Binder design review: 4a-hydroxytetrahydrobiopterin dehydratase

A leucine near the start of the target's last helix was the landmark of this site, with three side chains of the starting binder gathered around it. The target was 4a-hydroxytetrahydrobiopterin dehydratase from an unclassified Rhodobacter, and the binder was a 75-residue minibinder with two helices. All structures and binding effects described here were predicted, not measured.

Target sequence: MSDQSFSSTICEACTIGAPSATPDELERFLALHSDWKLQAADDYRFLTRAYRFKNYAQALVFTNQVSAIAEAENHHPEITLAYGKATVQWWSHKIKNIHLSDLVFAARTDDIYQTLTIPKV

Starting binder: NDDDDEEESPKFLLDILKKRKKQVKRLYKKSDSKSEKEALKYQYKQIKKFIKFFEKRLKKKKKKKKKKKKKKKKQ

In silico complex, binder last:
């Protein structure tokens, strides 16, 4: 019934050399990526950004490409898909906080968006 | 190199990633626990992938800047 020991063992080994992002790192990231916001839930924090598109089809292509890197790297965001809009949230379940990988994936999510929308002129 | 016009997100993330890579490698060599070594090896691989991604992106930007600079000199 409770499988906590398996999850706990993996998480403890992973935290020895990889602490959460520092407050200074987060502040500087948000200054460079001003469309990303840091938000808090009851007992965890996450990065969130809403992306805009011309239509639902564009938002769907974006969502599928973000999902593809999430599956390949086994690190998954929360994505909300709506007409002309997709909202992406990144956080690390095991630490209930922002890890360096979440900063990386947020930046990679921005790269996907730029690639899909740059040739609009 | 600390000029505000050269400060970009890929350079910022690369700096953090390279420091973390060195720390992880150092901890790997010091560890005498097999489970710790496996976790640190996994982290090292992940950091290497992230570094490659951003180094590739910065290389593309350098090529663009060289083309733009060459074109502007002709004007």

The binder's first helix lay across the target's Leu100 and the stretch from Glu25 to His33. Its second helix ran from the target loop around Ile16, past Val104, to Asp111. Every replacement was made in the binder, and each round was compared with the working design, meaning the best one up to that point.

1. L17S and R20M changed the first helix, where Leu17 rested on the target's Leu100 and Val104, and Arg20 also met Leu100. With these replacements, predicted affinity fell sharply, and the starting binder remained the working design. No reliable pose emerged. Serine probably left the nonpolar patch uncovered, although the loss of arginine could also have mattered.

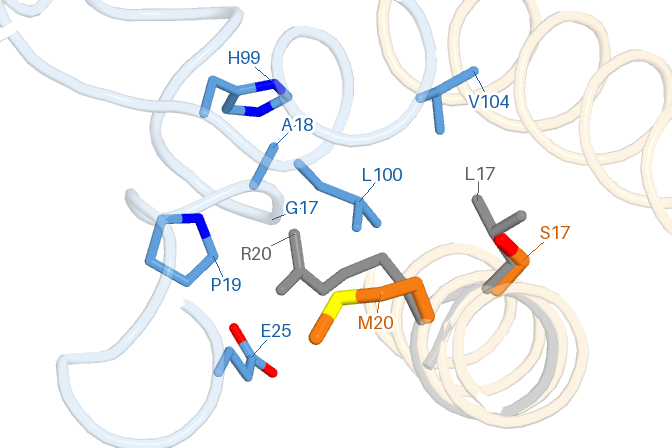
L17S and R20M near the target's Glu25, Leu100 and Val104, with old side chains gray, new ones orange and target residues blue. Here and below, any dashes link polar atoms that lie close in one sampled model; the text goes by what most predictions agree on, which may be fewer bonds.

2. E6P, I16L, F50W and K71Q came together. Ile16 of the binder touched the target's Glu25 and Leu100, Phe50 covered Ser101, Val104 and Phe105, and the other two had no lasting partners. The variant came out ahead in the prediction and became the working design. Leu16 and Trp50 kept the old contacts, and Trp50 added a hydrogen bond to the target's Glu73. The binder's Leu40 and Gln43 also engaged target Ile16. Tryptophan offers a ring NH that phenylalanine lacks, a plausible benefit that was never isolated.

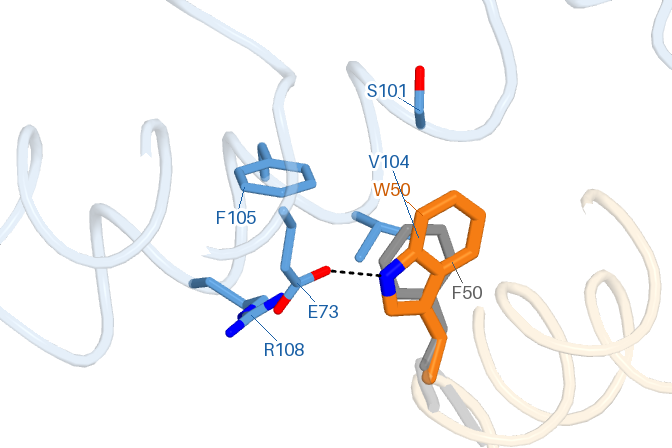
F50W among the target's Glu73, Ser101, Val104 and Phe105.

3. A39W and Q43T altered the second helix, where Ala39 grazed the target's Ala13 and Gln43 hydrogen-bonded to the backbone of its Ile16. Carrying both, the binder was greatly impaired in modelled binding, and they were dropped. It could not be placed with confidence. Tryptophan may have crowded the loop, or threonine may have been too short to reach the backbone.

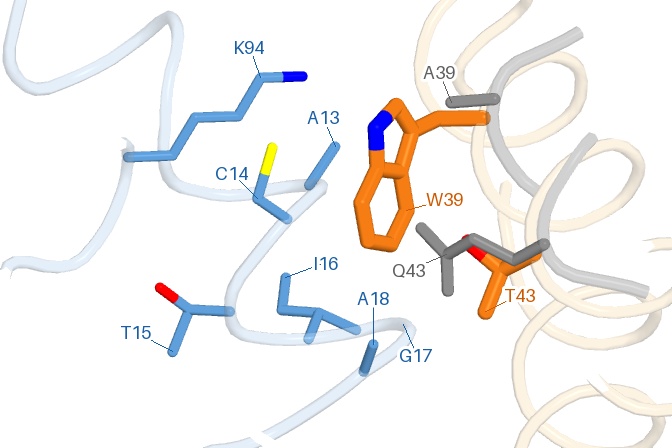
A39W and Q43T beside the target's Ala13, Cys14 and Ile16.

4. L16K, R20E and L27S replaced two residues lying on the target's Leu100, the first also touching Glu25, and one that brushed Gly17. Computed affinity decreased steeply, so the working design stood. No convincing complex formed. Losing two leucines probably stripped nonpolar surface from the helix, and Glu20 may have been repelled by the target's Glu25.

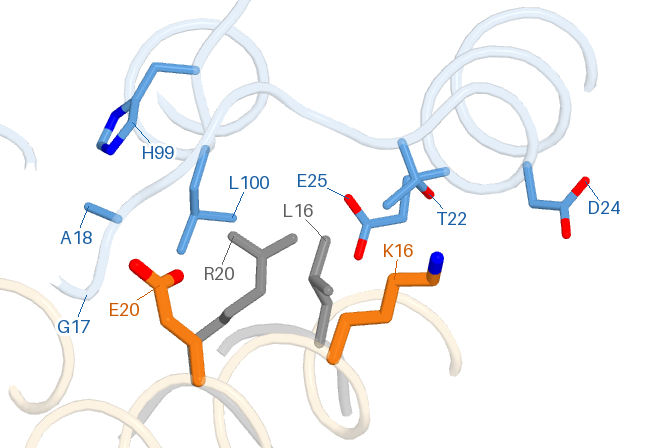
L16K and R20E near the target's Asp24, Glu25 and Leu100.

5. L13F and L16F exchanged two leucines for aromatic residues. Leu13 had lightly touched the target's Phe29, Leu103 and Ala107, while Leu16 sat against Glu25 and Leu100. The pair was predicted to fall far behind the working design and was discarded. The pose became uncertain, suggesting that at least one position could not accommodate a rigid ring, however hydrophobic.

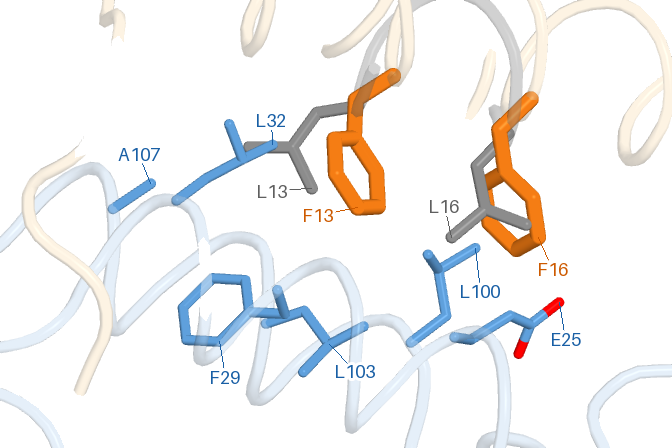
L13F and L16F with the target's Glu25, Phe29, Leu100 and Leu103.

6. V24T and Q46K changed residues in glancing contact with the target's Gly17 and Glu73, respectively. With them, the binder was essentially unchanged in predicted binding, and neither was kept. Thr24, similar in shape to valine, still skimmed Gly17, while Lys46 formed no steady salt bridge with Glu73. The binder's Trp50 gained contact with target Leu100 as Gln43 lost its backbone hydrogen bond, changes that may have offset each other.

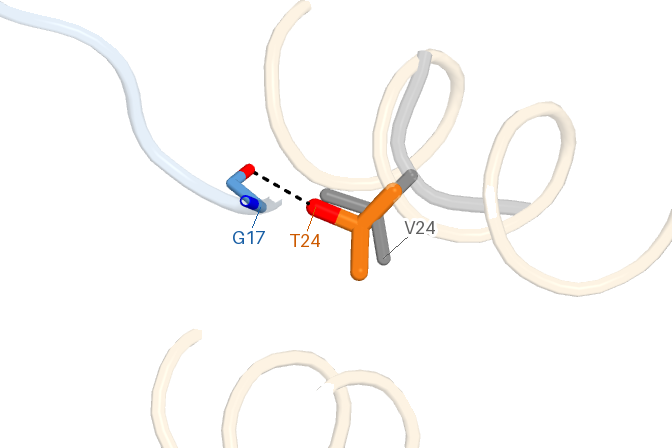
V24T next to the target's Gly17.

7. D2P and D3Y replaced two aspartates in the binder's N-terminal loop, neither with a regular target contact. Expected affinity increased, and both entered the working design. Pro2 just reached the target's Leu32, and Tyr3 lay against Ala31 and Leu32. Trading charged groups for rings probably let the loop cover this nonpolar edge of the site.

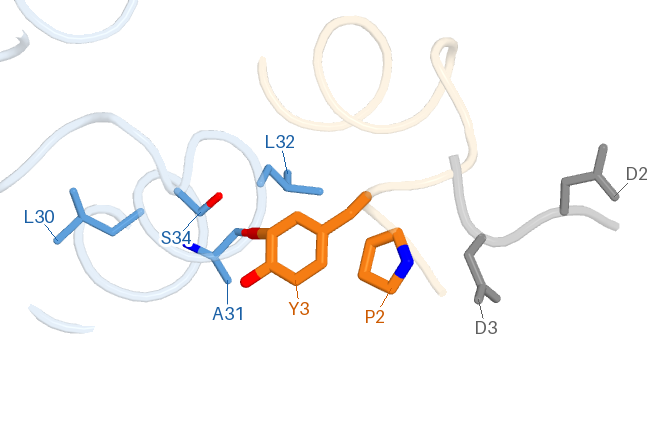
D2P and D3Y near the target's Ala31 and Leu32.

8. L16H and Y42R removed the leucine facing the target's Glu25 and Leu100 and a tyrosine that skirted Cys11 and Glu73. The computed result was far behind the working design, and the pair was set aside. No dependable binding arrangement was found. A polar histidine ring may have suited Leu100 poorly, though a cost from Arg42 could not be excluded.

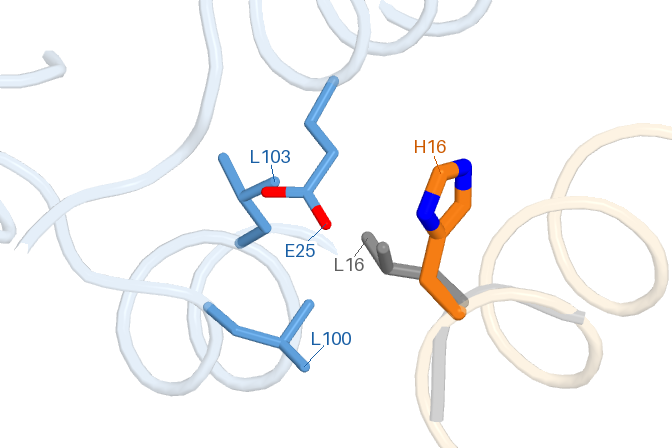
L16H beside the target's Glu25, Leu100 and Leu103.

9. F12E and R20I changed the first helix. Phe12 lay across the target's Glu25, Arg28, Phe29 and Leu32, while Arg20 touched Leu100 and by now formed a salt bridge with Glu25. The binder carrying them was severely impaired in predicted binding and was not retained. It had no well-defined pose. Likely costs were a carboxylate on a partly nonpolar surface and the missing salt bridge.

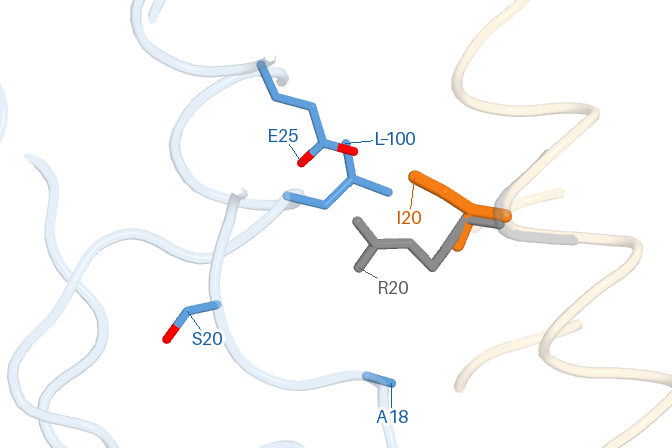
R20I near the target's Ala18, Ser20, Glu25 and Leu100.

10. E8V and E38D replaced a glutamate that grazed the target's Leu32 and another without a steady partner. Predicted affinity decreased, so both glutamates stayed. Val8 settled against Leu32 and Asp38 remained unengaged, so the contacts did not explain the loss. One possibility was helix stability, since valine and aspartate both favor helices less than glutamate does.

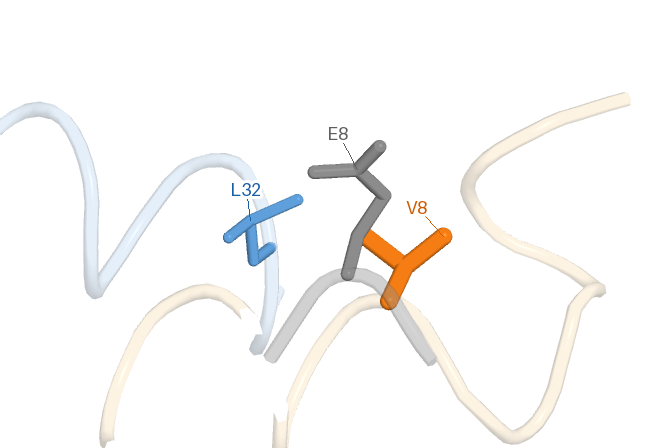
E8V beside the target's Leu32.

11. Q23L and F53R changed an unengaged glutamine and the phenylalanine resting on the target's Arg108. The modelled variant trailed the working design by a wide margin and was dropped. Leu23 brushed the target's Pro19, whose backbone gained a hydrogen bond from Arg20. Arg53 formed a salt bridge with target Asp111 but lay against the positively charged Arg108, and the binder's Leu17 lost contact with Val104. Repulsion and lost packing may have outweighed the new bonds.

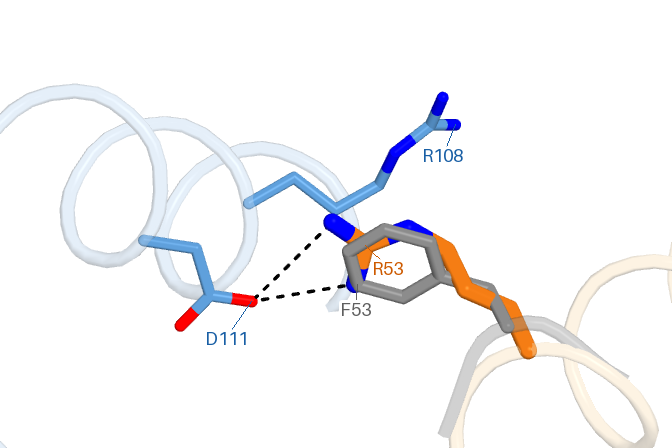
F53R with the target's Arg108 and Asp111.

12. L13Y, L17A, Q46V and F53W spanned both helices. Leu13 had just reached the target's Phe29, Leu103 and Ala107, Leu17 covered Leu100 and Val104, Gln46 grazed Glu73, and Phe53 lay on Arg108. With all four, the binder was much weaker in computed binding, and none was kept. No trustworthy pose remained. A ring at position 13 and a smaller residue at 17 echoed rounds 5 and 1, but neither could be singled out.

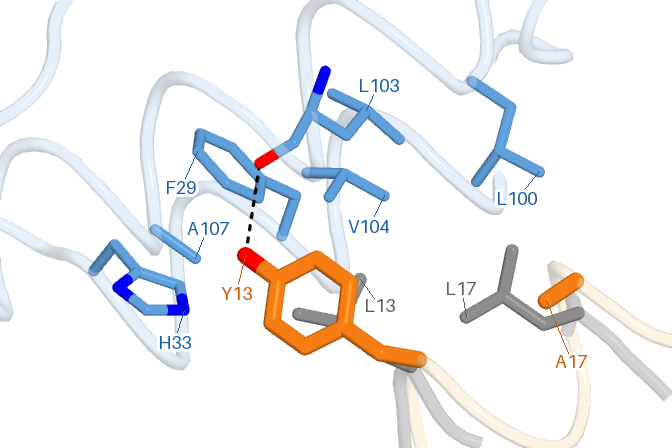
L13Y and L17A near the target's Phe29, Leu100, Leu103 and Val104.

13. L13K, L27V, L40M and F54R were combined. Leu13 still bordered the target's Phe29, Leu103 and Ala107, Leu27 skimmed Ile16, Leu40 now lacked a steady partner, and Phe54 covered Val104 and Ala107. Expected affinity dropped greatly, leaving the working design in place. The complex could not be modelled reliably, probably because Lys13 and Arg54 brought charges to the same hydrophobic patch.

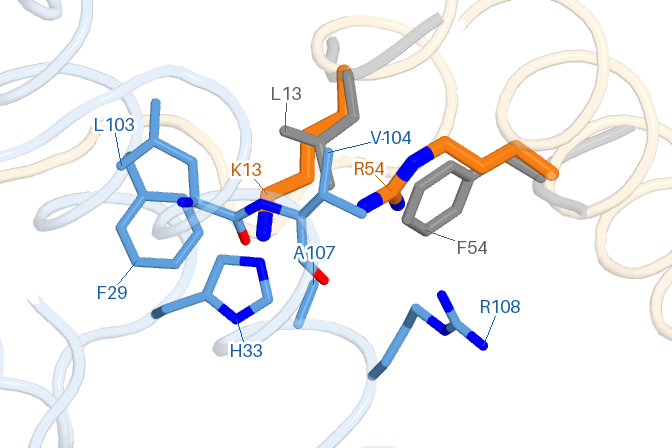
L13K and F54R near the target's Phe29, Val104, Ala107 and Arg108.

14. L13M, Y42I and F53Y replaced that loosely fitting leucine, the tyrosine skirting the target's Cys11 and Glu73, and the phenylalanine on Arg108. The prediction put this set ahead, and it became the working design. Met13 fitted against the target's Phe29, Leu103, Val104 and Ala107, Tyr53 kept Arg108 while hydrogen-bonding to Asp111, and Ile42 made no lasting contact. Elsewhere, the binder's Gln46 bonded to Glu73, and its Ile47 and Trp50 reached Leu100, while Phe12 left Glu25 and Leu17 left Val104. Flexible, nonpolar methionine plausibly filled space that suited neither rings nor charge, and tyrosine reached Asp111 without arginine's repulsion.

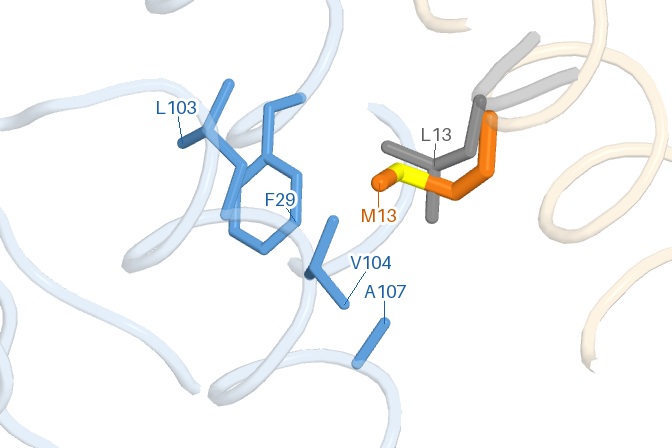
L13M among the target's Phe29, Leu103, Val104 and Ala107.

15. F12V and W50I replaced two aromatics. Phe12 touched the target's Arg28, Phe29 and Leu32, while Trp50 bonded to Glu73 and covered Leu100, Ser101 and Val104. Carrying the pair, the binder was heavily impaired in modelled binding, and both were rejected. Its placement became uncertain. These short, branched side chains probably left gaps, and isoleucine could not supply the hydrogen bond.

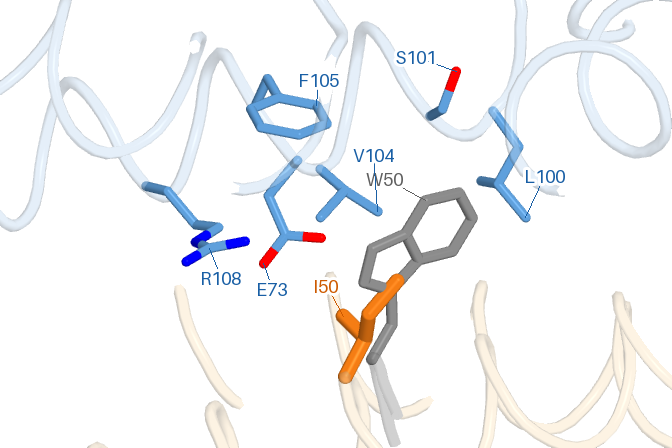
W50I with the target's Glu73, Leu100, Ser101 and Val104.

16. F12L and I42K changed the same phenylalanine on the target's Arg28, Phe29 and Leu32, along with the unengaged Ile42. Predicted affinity rose, and both joined the working design. Leu12 kept Arg28 and Leu32, while Lys42 found no steady partner. The binder's Asp15 gained a salt bridge with Arg28, Glu8 met Leu32, and Leu17 regained Val104, although Tyr3 left Leu32 and both Ile47 and Trp50 left Leu100. Leucine may have let the helix reseat while preserving nonpolar cover, or lysine may have better suited a position off the interface.

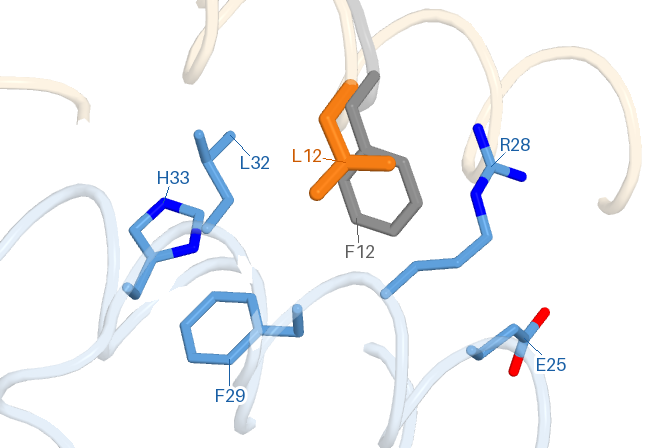
F12L beside the target's Arg28, Phe29 and Leu32.

17. P2D, Y3F, L17A and F54V came together. Pro2 lay on the target's Leu32, Tyr3 hydrogen-bonded to Arg49, Leu17 covered Leu100 and Val104, and Phe54 met Val104 and Ala107. The variant came out far behind in the prediction and was discarded. The pose shifted, Ala17 only grazed Val104, and the other three new residues held no steady contacts. The binder's Ser9 and Met13 also lost packing against His33 and Leu103. New contacts from its Leu12 to Phe29 and Lys19 to Glu25 apparently could not compensate.

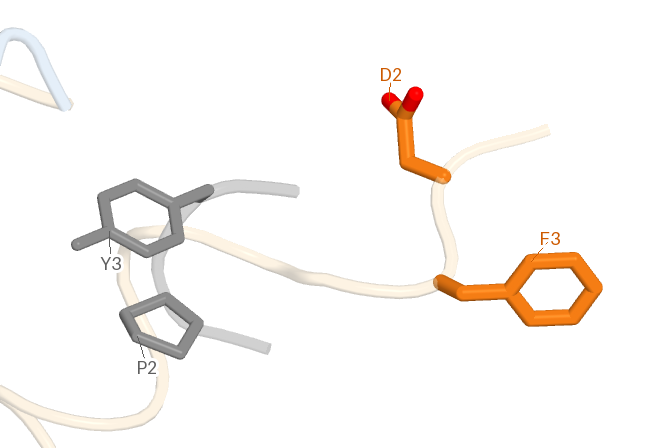
P2D and Y3F in the binder, with no target residues drawn.

18. K49S and K61N replaced two second-helix lysines, the first unengaged and the second hydrogen-bonded to the target's Gln114. With both, the binder was about unchanged in computed binding, and the working design was retained. Neither new residue held a target contact, suggesting that this peripheral hydrogen bond contributed little.

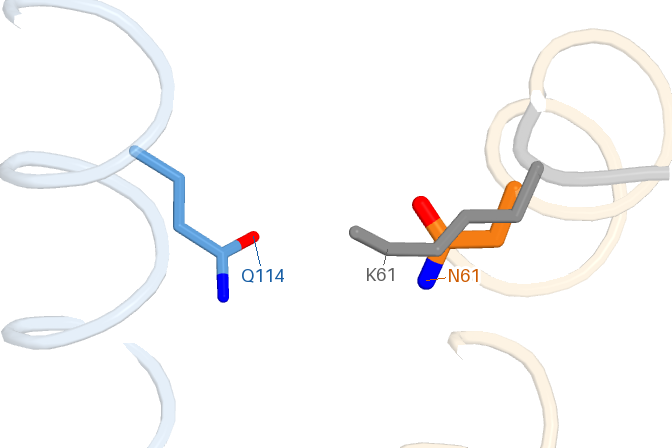
K61N near the target's Gln114.

The best design came from round 16 and was predicted to bind far better than the starting binder, with a confidently modelled interface. It carried D2P, D3Y, E6P, F12L, L13M, I16L, Y42K (by way of isoleucine), F50W, F53Y and K71Q.

Final binder: NPYDDPEESPKLMLDLLKKRKKQVKRLYKKSDSKSEKEALKKQYKQIKKWIKYFEKRLKKKKKKKKKKKKQKKKQ

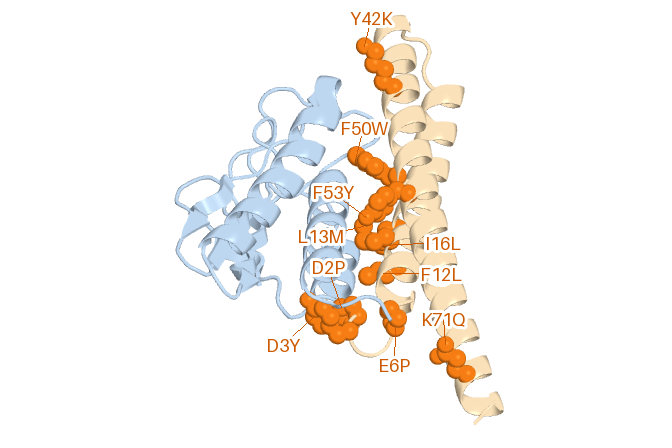
The final complex, with the target pale blue, the binder pale orange and side chains that differ from the start as orange spheres.

The predictions favored a binder that covered the target's hydrophobic surface at Phe29, Leu32, Leu100, Leu103, Val104 and Ala107 with well-fitted side chains. On the first helix, that meant leucine at positions 12, 16 and 17 and flexible methionine at 13, supported from the second helix by Phe54. Aromatics able to donate hydrogen bonds were favored where nonpolar surface met an acid, with Trp50 reaching the target's Glu73 and Tyr53 reaching Asp111 across Arg108.

Around that core, the favored design paired the binder's Arg20, Asp15 and Arg57 with the target's Glu25, Arg28 and Asp111, respectively. It kept the long, polar Gln43 for the backbone of the target's Ile16 and Ala18, and placed proline and tyrosine in the N-terminal loop.

The predictions disfavored variants with rings or charges at binder positions 13 and 16, smaller residues at 17, 50 or 54, glutamate or valine at 12, arginine at 53 or 54, loss of Arg20, or added bulk at 39 combined with a shorter residue at 43. Because every round combined replacements, these preferences remained inferences about individual positions, best supported where they recurred.